# Nanobody substitutions against a bacterial DUF1971 protein

The target is a bacterial DUF1971 domain-containing protein, and the binder is a nanobody. All structures and effects on binding here are computed predictions, not measurements.

Target sequence: MNFQNAQLPVGAERAGATPTMDETTIAPGILAKHMAPKGKCGLLVVEEGACQFVWEDDQAHPIDCDPEHPVVIFPERYHHVVITGPVKLRVEFYTLPVTLQGLDSKAPRPGEDFI

Starting design: QVQLQESGGGLVQAGGSLRLSCAASGGTGSIVYMAWFRQAPGKAREFAAGISTNYDYTDYEDSVKGRFTISRDNAKNTMYLQMNSLKPEDTAVYYCAATTDSSFWPSNEEEDFDYWGKGTQVTVSS

The two are predicted to dock like this:
Amino acid sequence: MNFQNAQLPVGAERAGATPTMDETTIAPGILAKHMAPKGKCGLLVVEEGACQFVWEDDQAHPIDCDPEHPVVIFPERYHHVVITGPVKLRVEFYTLPVTLQGLDSKAPRPGEDFI
Amino acid sequence: QVQLQESGGGLVQAGGSLRLSCAASGGTGSIVYMAWFRQAPGKAREFAAGISTNYDYTDYEDSVKGRFTISRDNAKNTMYLQMNSLKPEDTAVYYCAATTDSSFWPSNEEEDFDYWGKGTQVTVSS
């Protein structure tokens, strides 16, 4: 089991969520390579079952996701979700305040050491 | 073809309220995200508020949070912007924008919107 050790950034404000989706209704875009835009975070929440989350720049270390272990989706980093069996999940959307929209602000290039 | 028409602009005293409307027509079933942009005199056009047509998502530029409320009536294909506690710095032309791009994460970047209204003037006097 490889659970993420991260929390939503302090000051993140909830902007909404998808409806609950299952393995047959999940939005195709979440299964394909994509990224959260600058200033946005997500929280992948499993309500039932389990899935995996994969950072495209770290594909050898899939992150497990289950009802007790949601995944924080940081901005500007390509990722996708992997369906591993029956599941019910949603994505919660968060907006970062202006003072936090440079989470990689000390890195000269995007995605250099983002976490 | 999607067409957007804004209404509800006008002159209002500081501290007052206005409600803008954006009626969408033609091919509207493919719209996934709508937004209000505003352009103050001599400034670039900037995102103010956005709303998803598909799921529970709204977004606001920091300077309008708590004062502006975006909403949508899907049956009427109409988006609204309720503007409360208006300030002189809210004076701008307000534009309705829409996109059919089905990207999972909504974008607030001007260049990602396919359809634009002609704008409605909002003037806030002190």
């Amino acid at each position: 089991m490889n659970f993420q050790n991260a929390q939503l950034p302090v000051g993140a404000e909830r902007a909404g969520a998808t409806p609950t989706m299952d393995e047959t209704t999940i939005a195709p875009g979440i299964l394909a390579k994509h990224m959260a835009p600058k200033g946005k975070c997500g929280l992948l929440v499993v309500e039932e079952g389990a899935c995996q989350f994969v950072w495209e720049d770290d594909q050898a270390h899939p992150i497990d996701c289950d009802p007790e272990h949601p995944v924080v989706i940081f901005p500007e980093r390509y990722h996708h979700v992997v369906i591993t069996g029956p599941v019910k999940l949603r994505v919660e959307f968060y907006t970062l305040p202006v003072t936090l929209q440079g989470l990689d602000s000390k890195a000269p290039r995007p995605g250099e050491d983002f976490i | 073809q999607v067409q957007l028409q804004e209404s509800g602009g006008g002159l209002v005293q500081a501290g007052g309220s206005l409600r803008l409307s954006c009626a969408a027509s033609g091919g509207t079933g493919s719209i996934v995200y709508m937004a209000w942009f505003r352009q103050a005199p001599g400034k670039a056009r900037e995102f103010a508020a956005g709303i998803s047509t598909n799921y529970d998502y709204t977004d606001y530029e920091d300077s309008v949070k708590g004062r502006f409320t975006i909403s949508r009536d899907n049956a009427k294909n109409t988006m609204y912007l309720q503007m409360n506690s208006l300030k002189p710095e809210d004076t701008a032309v307000y534009y309705c924008a829409a996109t059919t791009d089905s990207s999972f994460w909504p974008s607030n970047e001007e260049e990602d919107f396919d359809y634009w209204g002609k704008g409605t003037q909002v003037t806030v006097s002190s």

Numbering is sequential along each chain. In the starting design, CDR2 lies along a target strand, with backbone hydrogen bonds from binder Asp56 to target Ala17 and from binder Thr58 to target Ala15. Four binder aromatics, Tyr55 and Tyr57 in CDR2 and Phe104 and Trp105 in CDR3, gather around target Phe93. Binder Asp59 and Lys65 form salt bridges with target Lys40 and Glu13 respectively, and binder Asp62 rests against target Val98.

Each trial makes substitutions in the best binder so far, called the reference.

## Trial 1

Asp56→Tyr and Asp59→Trp replace the CDR2 residues that bond to the backbone of target Ala17 and pair with target Lys40. Predicted affinity is far lower than the reference's, and no reliable pose emerges. Tryptophan cannot keep the salt bridge, and two large rings may crowd the strand pairing.

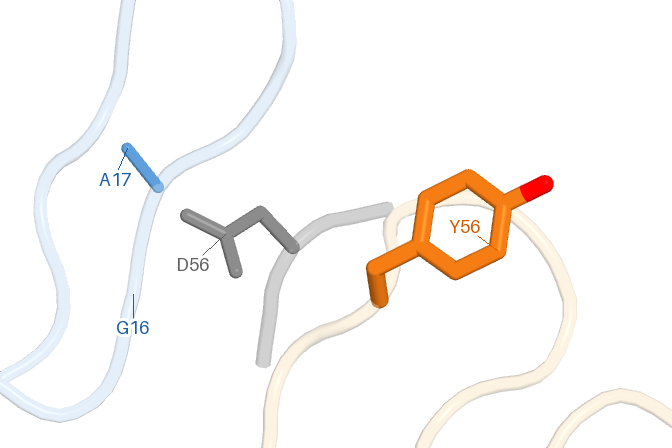
Asp56→Tyr overlaid on the reference pose near target Gly16 and Ala17, with the old side chain gray, the new one orange and target residues blue. Dashes in these pictures mark polar contacts in a single prediction; some don't hold up in repeat predictions, and the text doesn't count them.

## Trial 2

Gly29→Ser changes a CDR1 position with no lasting contact, Asp56→Glu lengthens the residue bonded to target Ala17, and Asn108→Asp charges a CDR3 residue that grazes target Lys40. The binder is predicted to bind about as well as before, so the reference stays.

Ser29 makes no steady contact, and Glu56 keeps the backbone bond. Asp108 forms a salt bridge with target Lys40, and binder Phe104 reaches target Ala27, yet these additions bring no clear net gain.

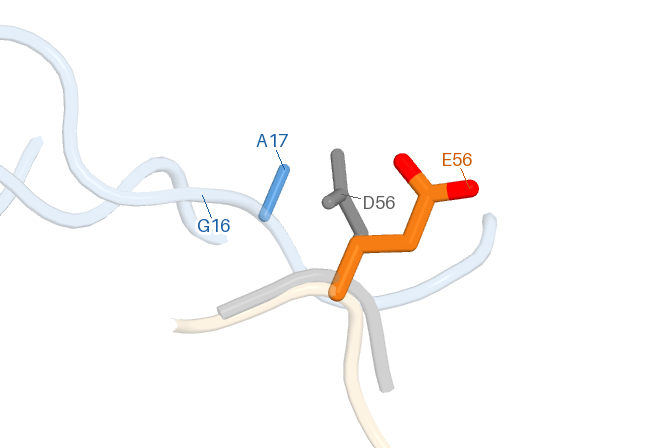
Asp56→Glu beside target Gly16 and Ala17.

## Trial 3

Tyr33→Glu, at a CDR1 position without steady target contact, joins Asp56→Glu by target Ala17 and Asn108→Asp by target Lys40. The interface is likely better than the reference's, and all three are carried forward.

The backbone bond holds and the Asp108 salt bridge appears again. Binder Pro106 now rests on target Phe93, while binder Asp62 leaves target Val98. Comparison with trial 2 suggests that Glu33 helps, or that Ser29 masked a gain. Any effect of Glu33 is probably indirect, since it has no steady contact either.

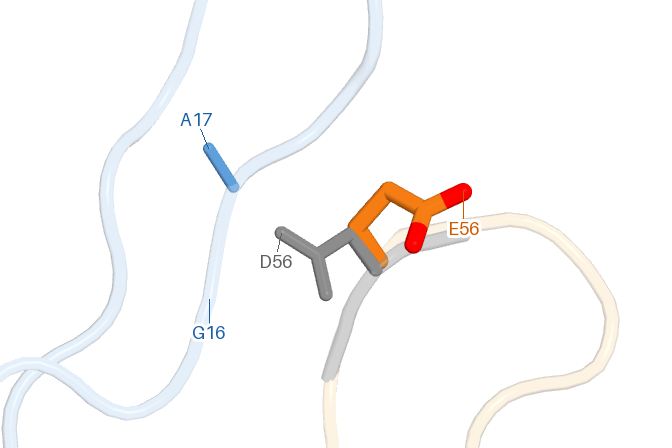
Asp56→Glu with target Gly16 and Ala17.

## Trial 4

Thr99→Arg and Asp101→Ser alter two CDR3 residues that have no persistent contact with the target. With this pair, affinity is expected to rise, and the variant becomes the reference.

Neither new residue engages the target, and binder Phe104 loses a contact with target His34. The contacts do not explain the gain, though a change in loop shape or charge might.

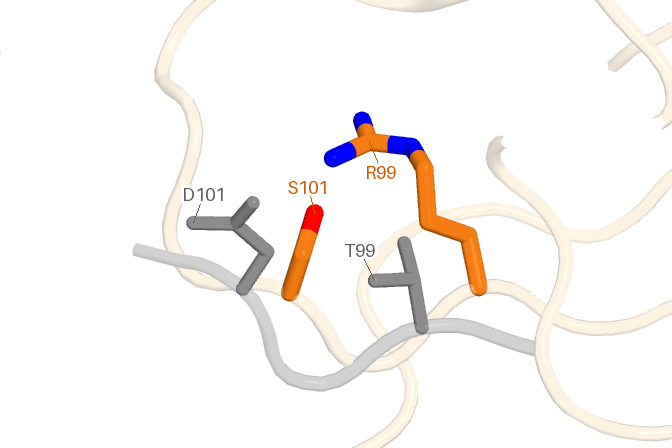
Thr99→Arg and Asp101→Ser, with no target residue near enough to draw.

## Trial 5

Glu56→Val changes the partner of target Ala17, Pro106→His replaces a ring lying on target Phe93, and Asp108→Asn removes a charge paired with target Lys40. Modelled affinity is far lower, with no dependable pose.

The starting design accommodates Asn108, so suspicion falls more on the other two. Losing proline may loosen CDR3, and branched valine may sit poorly at position 56.

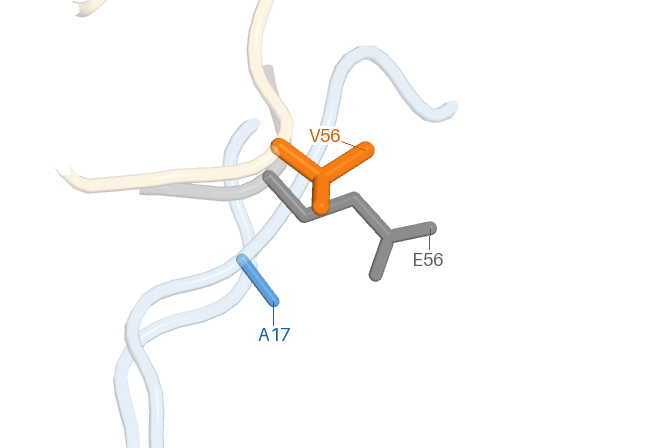
Glu56→Val next to target Ala17.

## Trial 6

Tyr57→Val shrinks a side chain touching target Ala15 and Phe93. Phe104→Asn replaces a ring contacting target Thr18, Ala27, Ile30, Val91 and Phe93, and Ser107→Tyr enlarges a residue that brushes target Lys40. The binder is predicted to bind far worse, and its placement is uncertain.

Two of the rings around target Phe93 go at once. Small, polar asparagine seems a poor match for the mostly nonpolar patch that Phe104 covers.

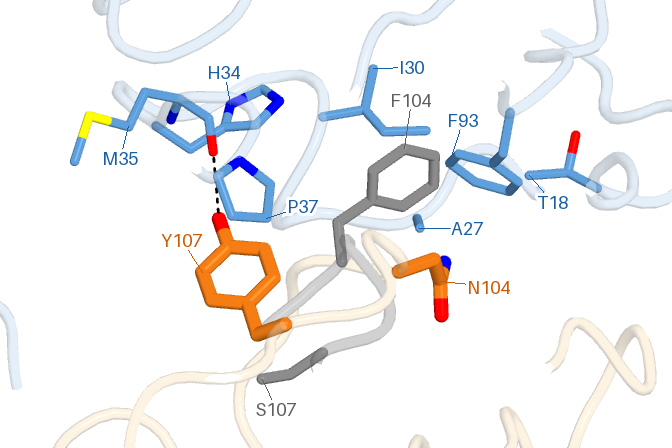
Phe104→Asn and Ser107→Tyr among target Thr18, Ile30, His34, Pro37 and Phe93.

## Trial 7

Asn54→Tyr and Ser107→Gly change residues that lightly touch target Pro19 and Lys40 respectively, while Tyr57→Arg replaces the ring on target Ala15 and Phe93. The interface is likely far worse than the reference's, and no convincing pose is found.

Arginine would bring a positive charge onto a nonpolar surface near target Lys40. That is a plausible cost, although added bulk at 54 or flexibility at 107 could contribute.

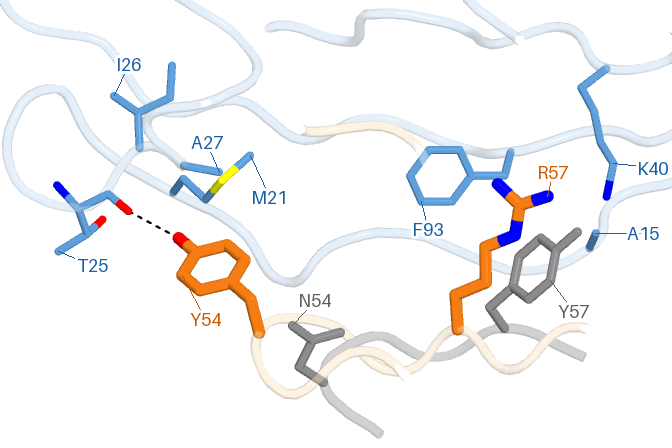
Tyr57→Arg and Asn54→Tyr with target Ala15, Ala27, Lys40 and Phe93.

## Trial 8

Trp105→Asp replaces the side chain nestled among target Met35, Ala36, Pro37, Cys41, Gly42, Ile73 and Phe93. Asp108→Glu lengthens a partner of target Lys40. Affinity is expected to fall steeply, and the complex has no well-defined pose.

Glutamate retains the charge at 108, so losing tryptophan is the likelier cause. Aspartate would leave much of this hydrophobic site empty and put a charge inside it.

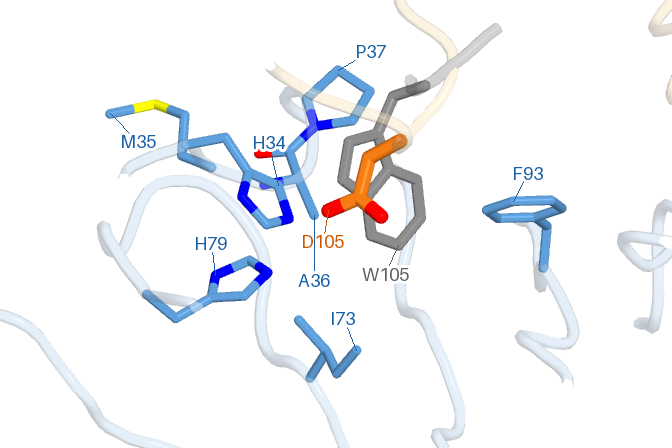
Trp105→Asp among target Met35, Ala36, Pro37, Ile73 and Phe93.

## Trial 9

Glu56→Asp, at the bond to target Ala17, and Arg99→Thr, away from the interface, restore starting residues. Asp108→Pro replaces a partner of target Lys40. Predicted affinity is far lower, without a trustworthy pose.

Both restored residues fit the starting complex, which makes Pro108 the main suspect. Proline cannot form the salt bridge, and it restricts the backbone just beyond the CDR3 aromatics.

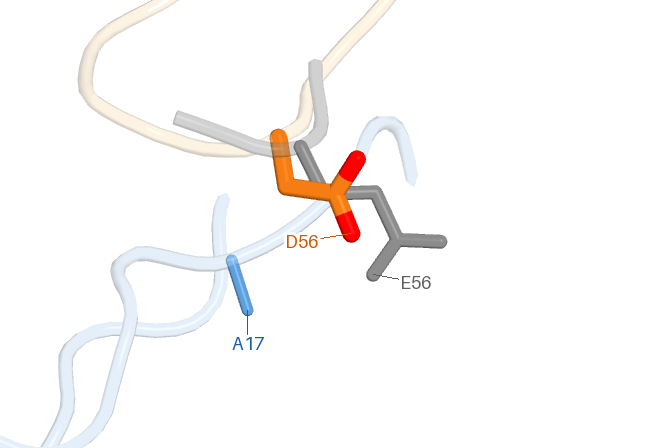
Glu56→Asp overlaid on the reference pose beside target Ala17.

## Trial 10

Glu56→Leu and Thr58→Val put nonpolar side chains on the residues bonded to target Ala17 and Ala15. The binder is predicted to bind worse, and the reference stands.

Both backbone bonds survive, so the contacts do not account for the decline. These side chains may be partly exposed to water, where polar groups would suit better.

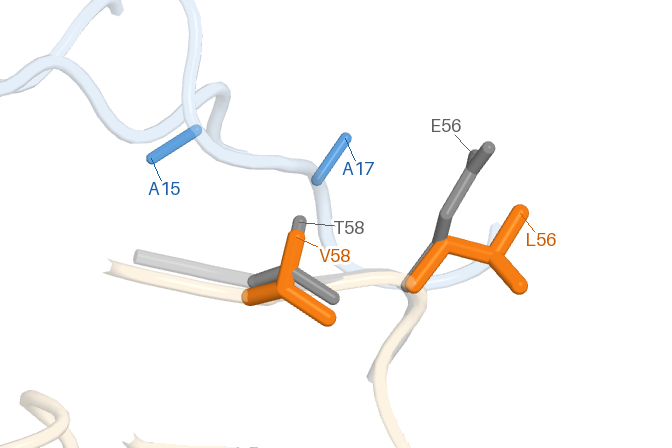
Glu56→Leu and Thr58→Val opposite target Ala15 and Ala17.

## Trial 11

Glu56→His and Thr58→Val change the same two strand-pairing residues, and Pro106→Tyr enlarges the residue on target Phe93. The interface is likely far worse than the reference's.

The pose shifts and both backbone bonds disappear. His56 moves onto target Pro19 and Ala27, Val58 loses steady contact, and Tyr106 lies against target Lys40 and Phe93. Binder Tyr55 trades target Thr18 for Gly29 and Ile30, and binder Asn54 bonds to the backbone of target Gly29. Binder Tyr57 leaves target Ala15, and the Asp59 salt bridge breaks. The new contacts apparently cannot replace the strand pairing. Val58 kept its bond in trial 10, so His56 or Tyr106 more likely drives the shift.

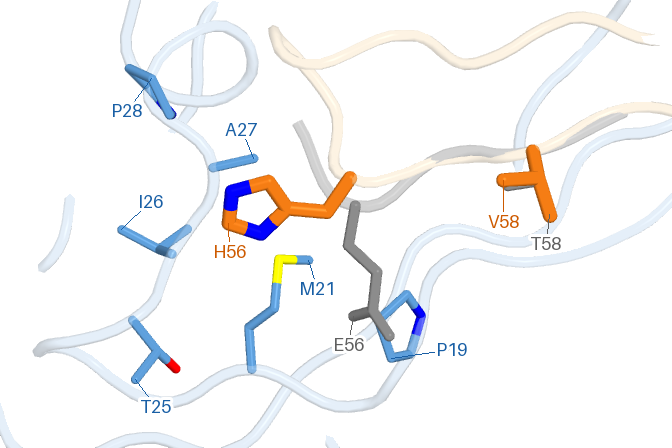
Glu56→His and Thr58→Val, with the reference overlaid on the variant's pose, near target Pro19, Ile26 and Ala27.

## Trial 12

Tyr57→Phe removes a hydroxyl from the ring on target Ala15 and Phe93. Phe104→Lys replaces the ring spanning target Ile30, Val91 and Phe93, and Ser107→Tyr adds bulk near target Lys40. Affinity is expected to drop sharply, and no pose can be trusted.

A lysine charge on the nonpolar patch is a likely penalty, though Tyr107 also recurs from trial 6. The milder change at 57 cannot be judged in this company.

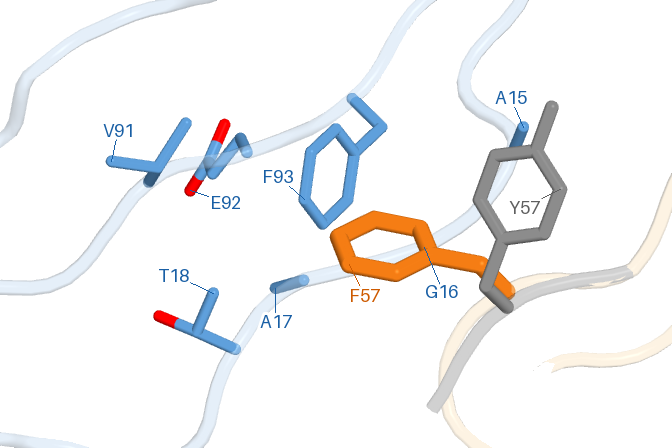
Tyr57→Phe overlaid on the reference pose near target Ala15, Ala17, Val91 and Phe93.

## Trial 13

Tyr55→Ile replaces the ring on target Thr18 and Phe93, and Tyr57→Asp replaces the one on target Ala15 and Phe93. Computed affinity is far lower, and the pose is unresolved.

CDR2 loses both of its aromatic contacts. Isoleucine is hydrophobic but lacks a broad, flat face, while aspartate is short and charged, so the pair probably covers target Phe93 poorly.

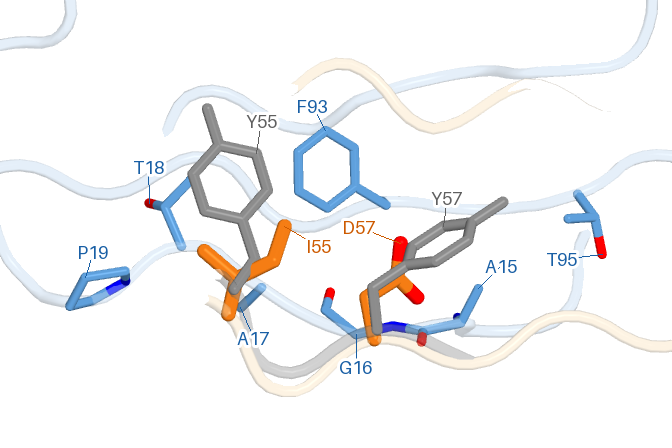
Tyr55→Ile and Tyr57→Asp overlaid on the reference pose near target Ala15, Thr18 and Phe93.

## Trial 14

Tyr55→Phe keeps a ring at the position touching target Thr18 and Phe93, while Pro106→Arg replaces another neighbour of target Phe93. The binder is predicted to bind far worse, with no reliable placement.

Arginine removes proline's rigidity and may bring like charge toward target Lys40. It is the more drastic change, but a role for the Tyr55 hydroxyl cannot be excluded.

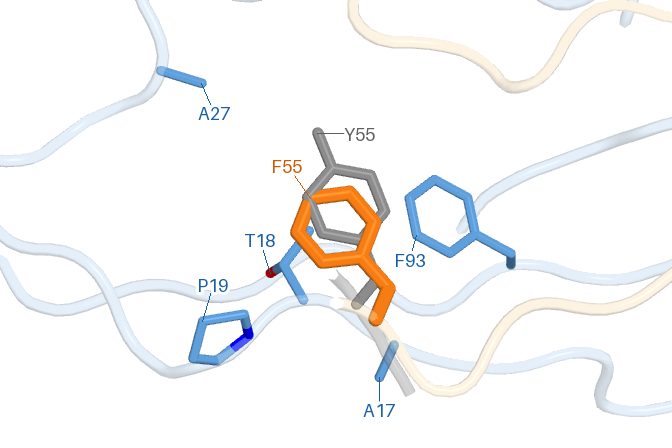
Tyr55→Phe near target Ala17, Thr18, Pro19 and Phe93.

## Trial 15

Tyr57→Leu changes the contact with target Ala15 and Phe93, and Phe104→Glu changes the contact with the patch around target Ile30 and Val91. The interface is likely far worse than the reference's, and no dependable pose results.

Asparagine, lysine and glutamate at 104 all accompany large predicted losses, consistent with a site that disfavors polar groups. Each comes with a substitution at 57, however, so the two positions cannot be separated.

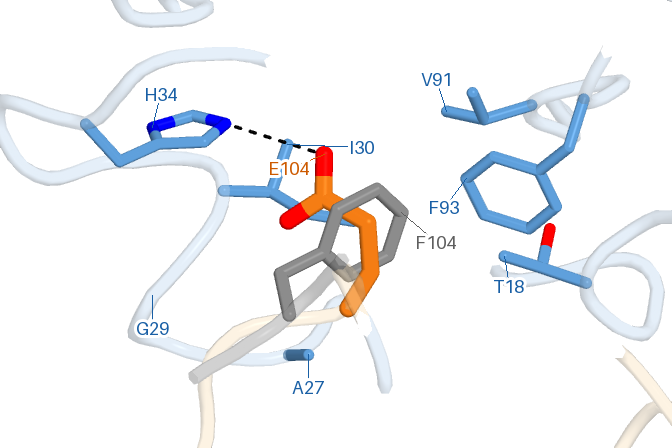
Phe104→Glu among target Thr18, Ala27, Ile30, Val91 and Phe93.

## Trial 16

Val32→Thr alters a CDR1 residue without steady contact, Asn54→Arg changes one that skims target Pro19, and Glu56→Ser shortens the partner of target Ala17. Affinity is expected to rise, and all three enter the reference.

Thr32 stays clear of the target, Arg54 only skims target Pro19, and Ser56 keeps the backbone bond. No new contact explains the gain. Together the substitutions make CDR2 more positive, which might matter, but none can be credited alone.

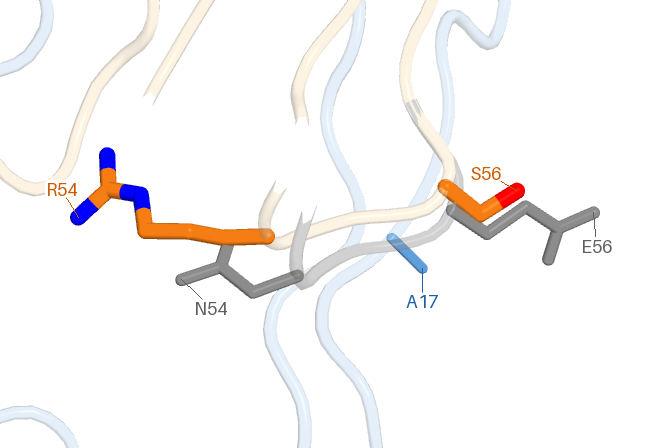
Glu56→Ser and Asn54→Arg with target Ala17.

## Trial 17

Ser56→Thr adds a methyl group by target Ala17. Phe104→Met replaces the ring on target Thr18, Ala27, Ile30, Val91 and Phe93, and Pro106→Arg replaces the proline on target Phe93. Predicted affinity is far lower, and the reference is kept.

Thr56 retains the backbone bond. Met104 keeps target Ile30, Val91 and Phe93 and adds His34, but loses Thr18 and Ala27. Arg106 sits close to the like charge of target Lys40. Binder Asp59 gains a hydrogen bond to target Thr95, and binder Trp105 reaches target His34 and His79. Repulsion and altered packing probably outweigh these additions, in keeping with the Arg106 result in trial 14.

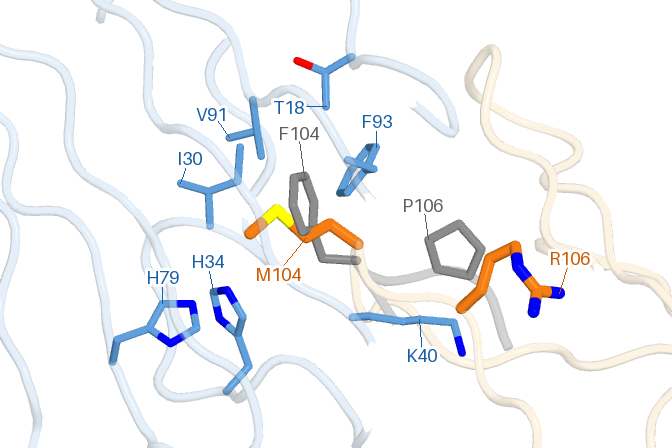
Phe104→Met and Pro106→Arg near target Ile30, His34, Lys40, Val91 and Phe93.

## The final design

The best design comes from trial 16. It carries Val32→Thr, Tyr33→Glu, Asn54→Arg, Asp56→Ser, Thr99→Arg, Asp101→Ser and Asn108→Asp. It is predicted to bind far better than the starting design, with a confidently modelled interface.

Final sequence: QVQLQESGGGLVQAGGSLRLSCAASGGTGSITEMAWFRQAPGKAREFAAGISTRYSYTDYEDSVKGRFTISRDNAKNTMYLQMNSLKPEDTAVYYCAARTSSSFWPSDEEEDFDYWGKGTQVTVSS

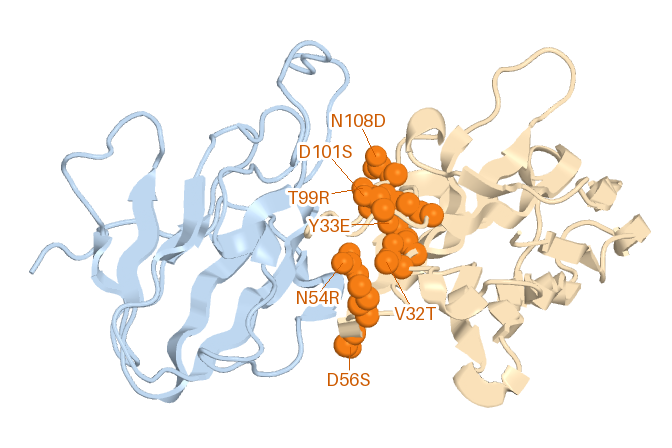
The final complex, with the target pale blue, the binder pale orange and the side chains that differ from the start as orange spheres.

## What this target wants

The predictions favor an aromatic cluster around target Phe93. Binder Tyr55 and Tyr57 cover it from CDR2, Phe104 spans the patch including target Ile30 and Val91, and Trp105 fills the site bordered by target Met35, Pro37 and Ile73. Compact, rigid Pro106 completes the group. Every variant that alters this cluster fares far worse, although each carries several substitutions.

They also favor keeping the backbone bonds from binder positions 56 and 58 to target Ala17 and Ala15, with polar side chains such as Ser56 and Thr58. Around this core, the best design pairs binder Asp59 and Asp108 with target Lys40, and binder Lys65 with target Glu13.

The changes to avoid, on these predictions, are small or charged replacements for the aromatics, arginine at 106, proline at 108, and bulky or nonpolar side chains at the strand-pairing positions. The predicted gains all leave the cluster and the backbone bonds intact, and most of the substitutions involved lie at the rim of the interface or outside it.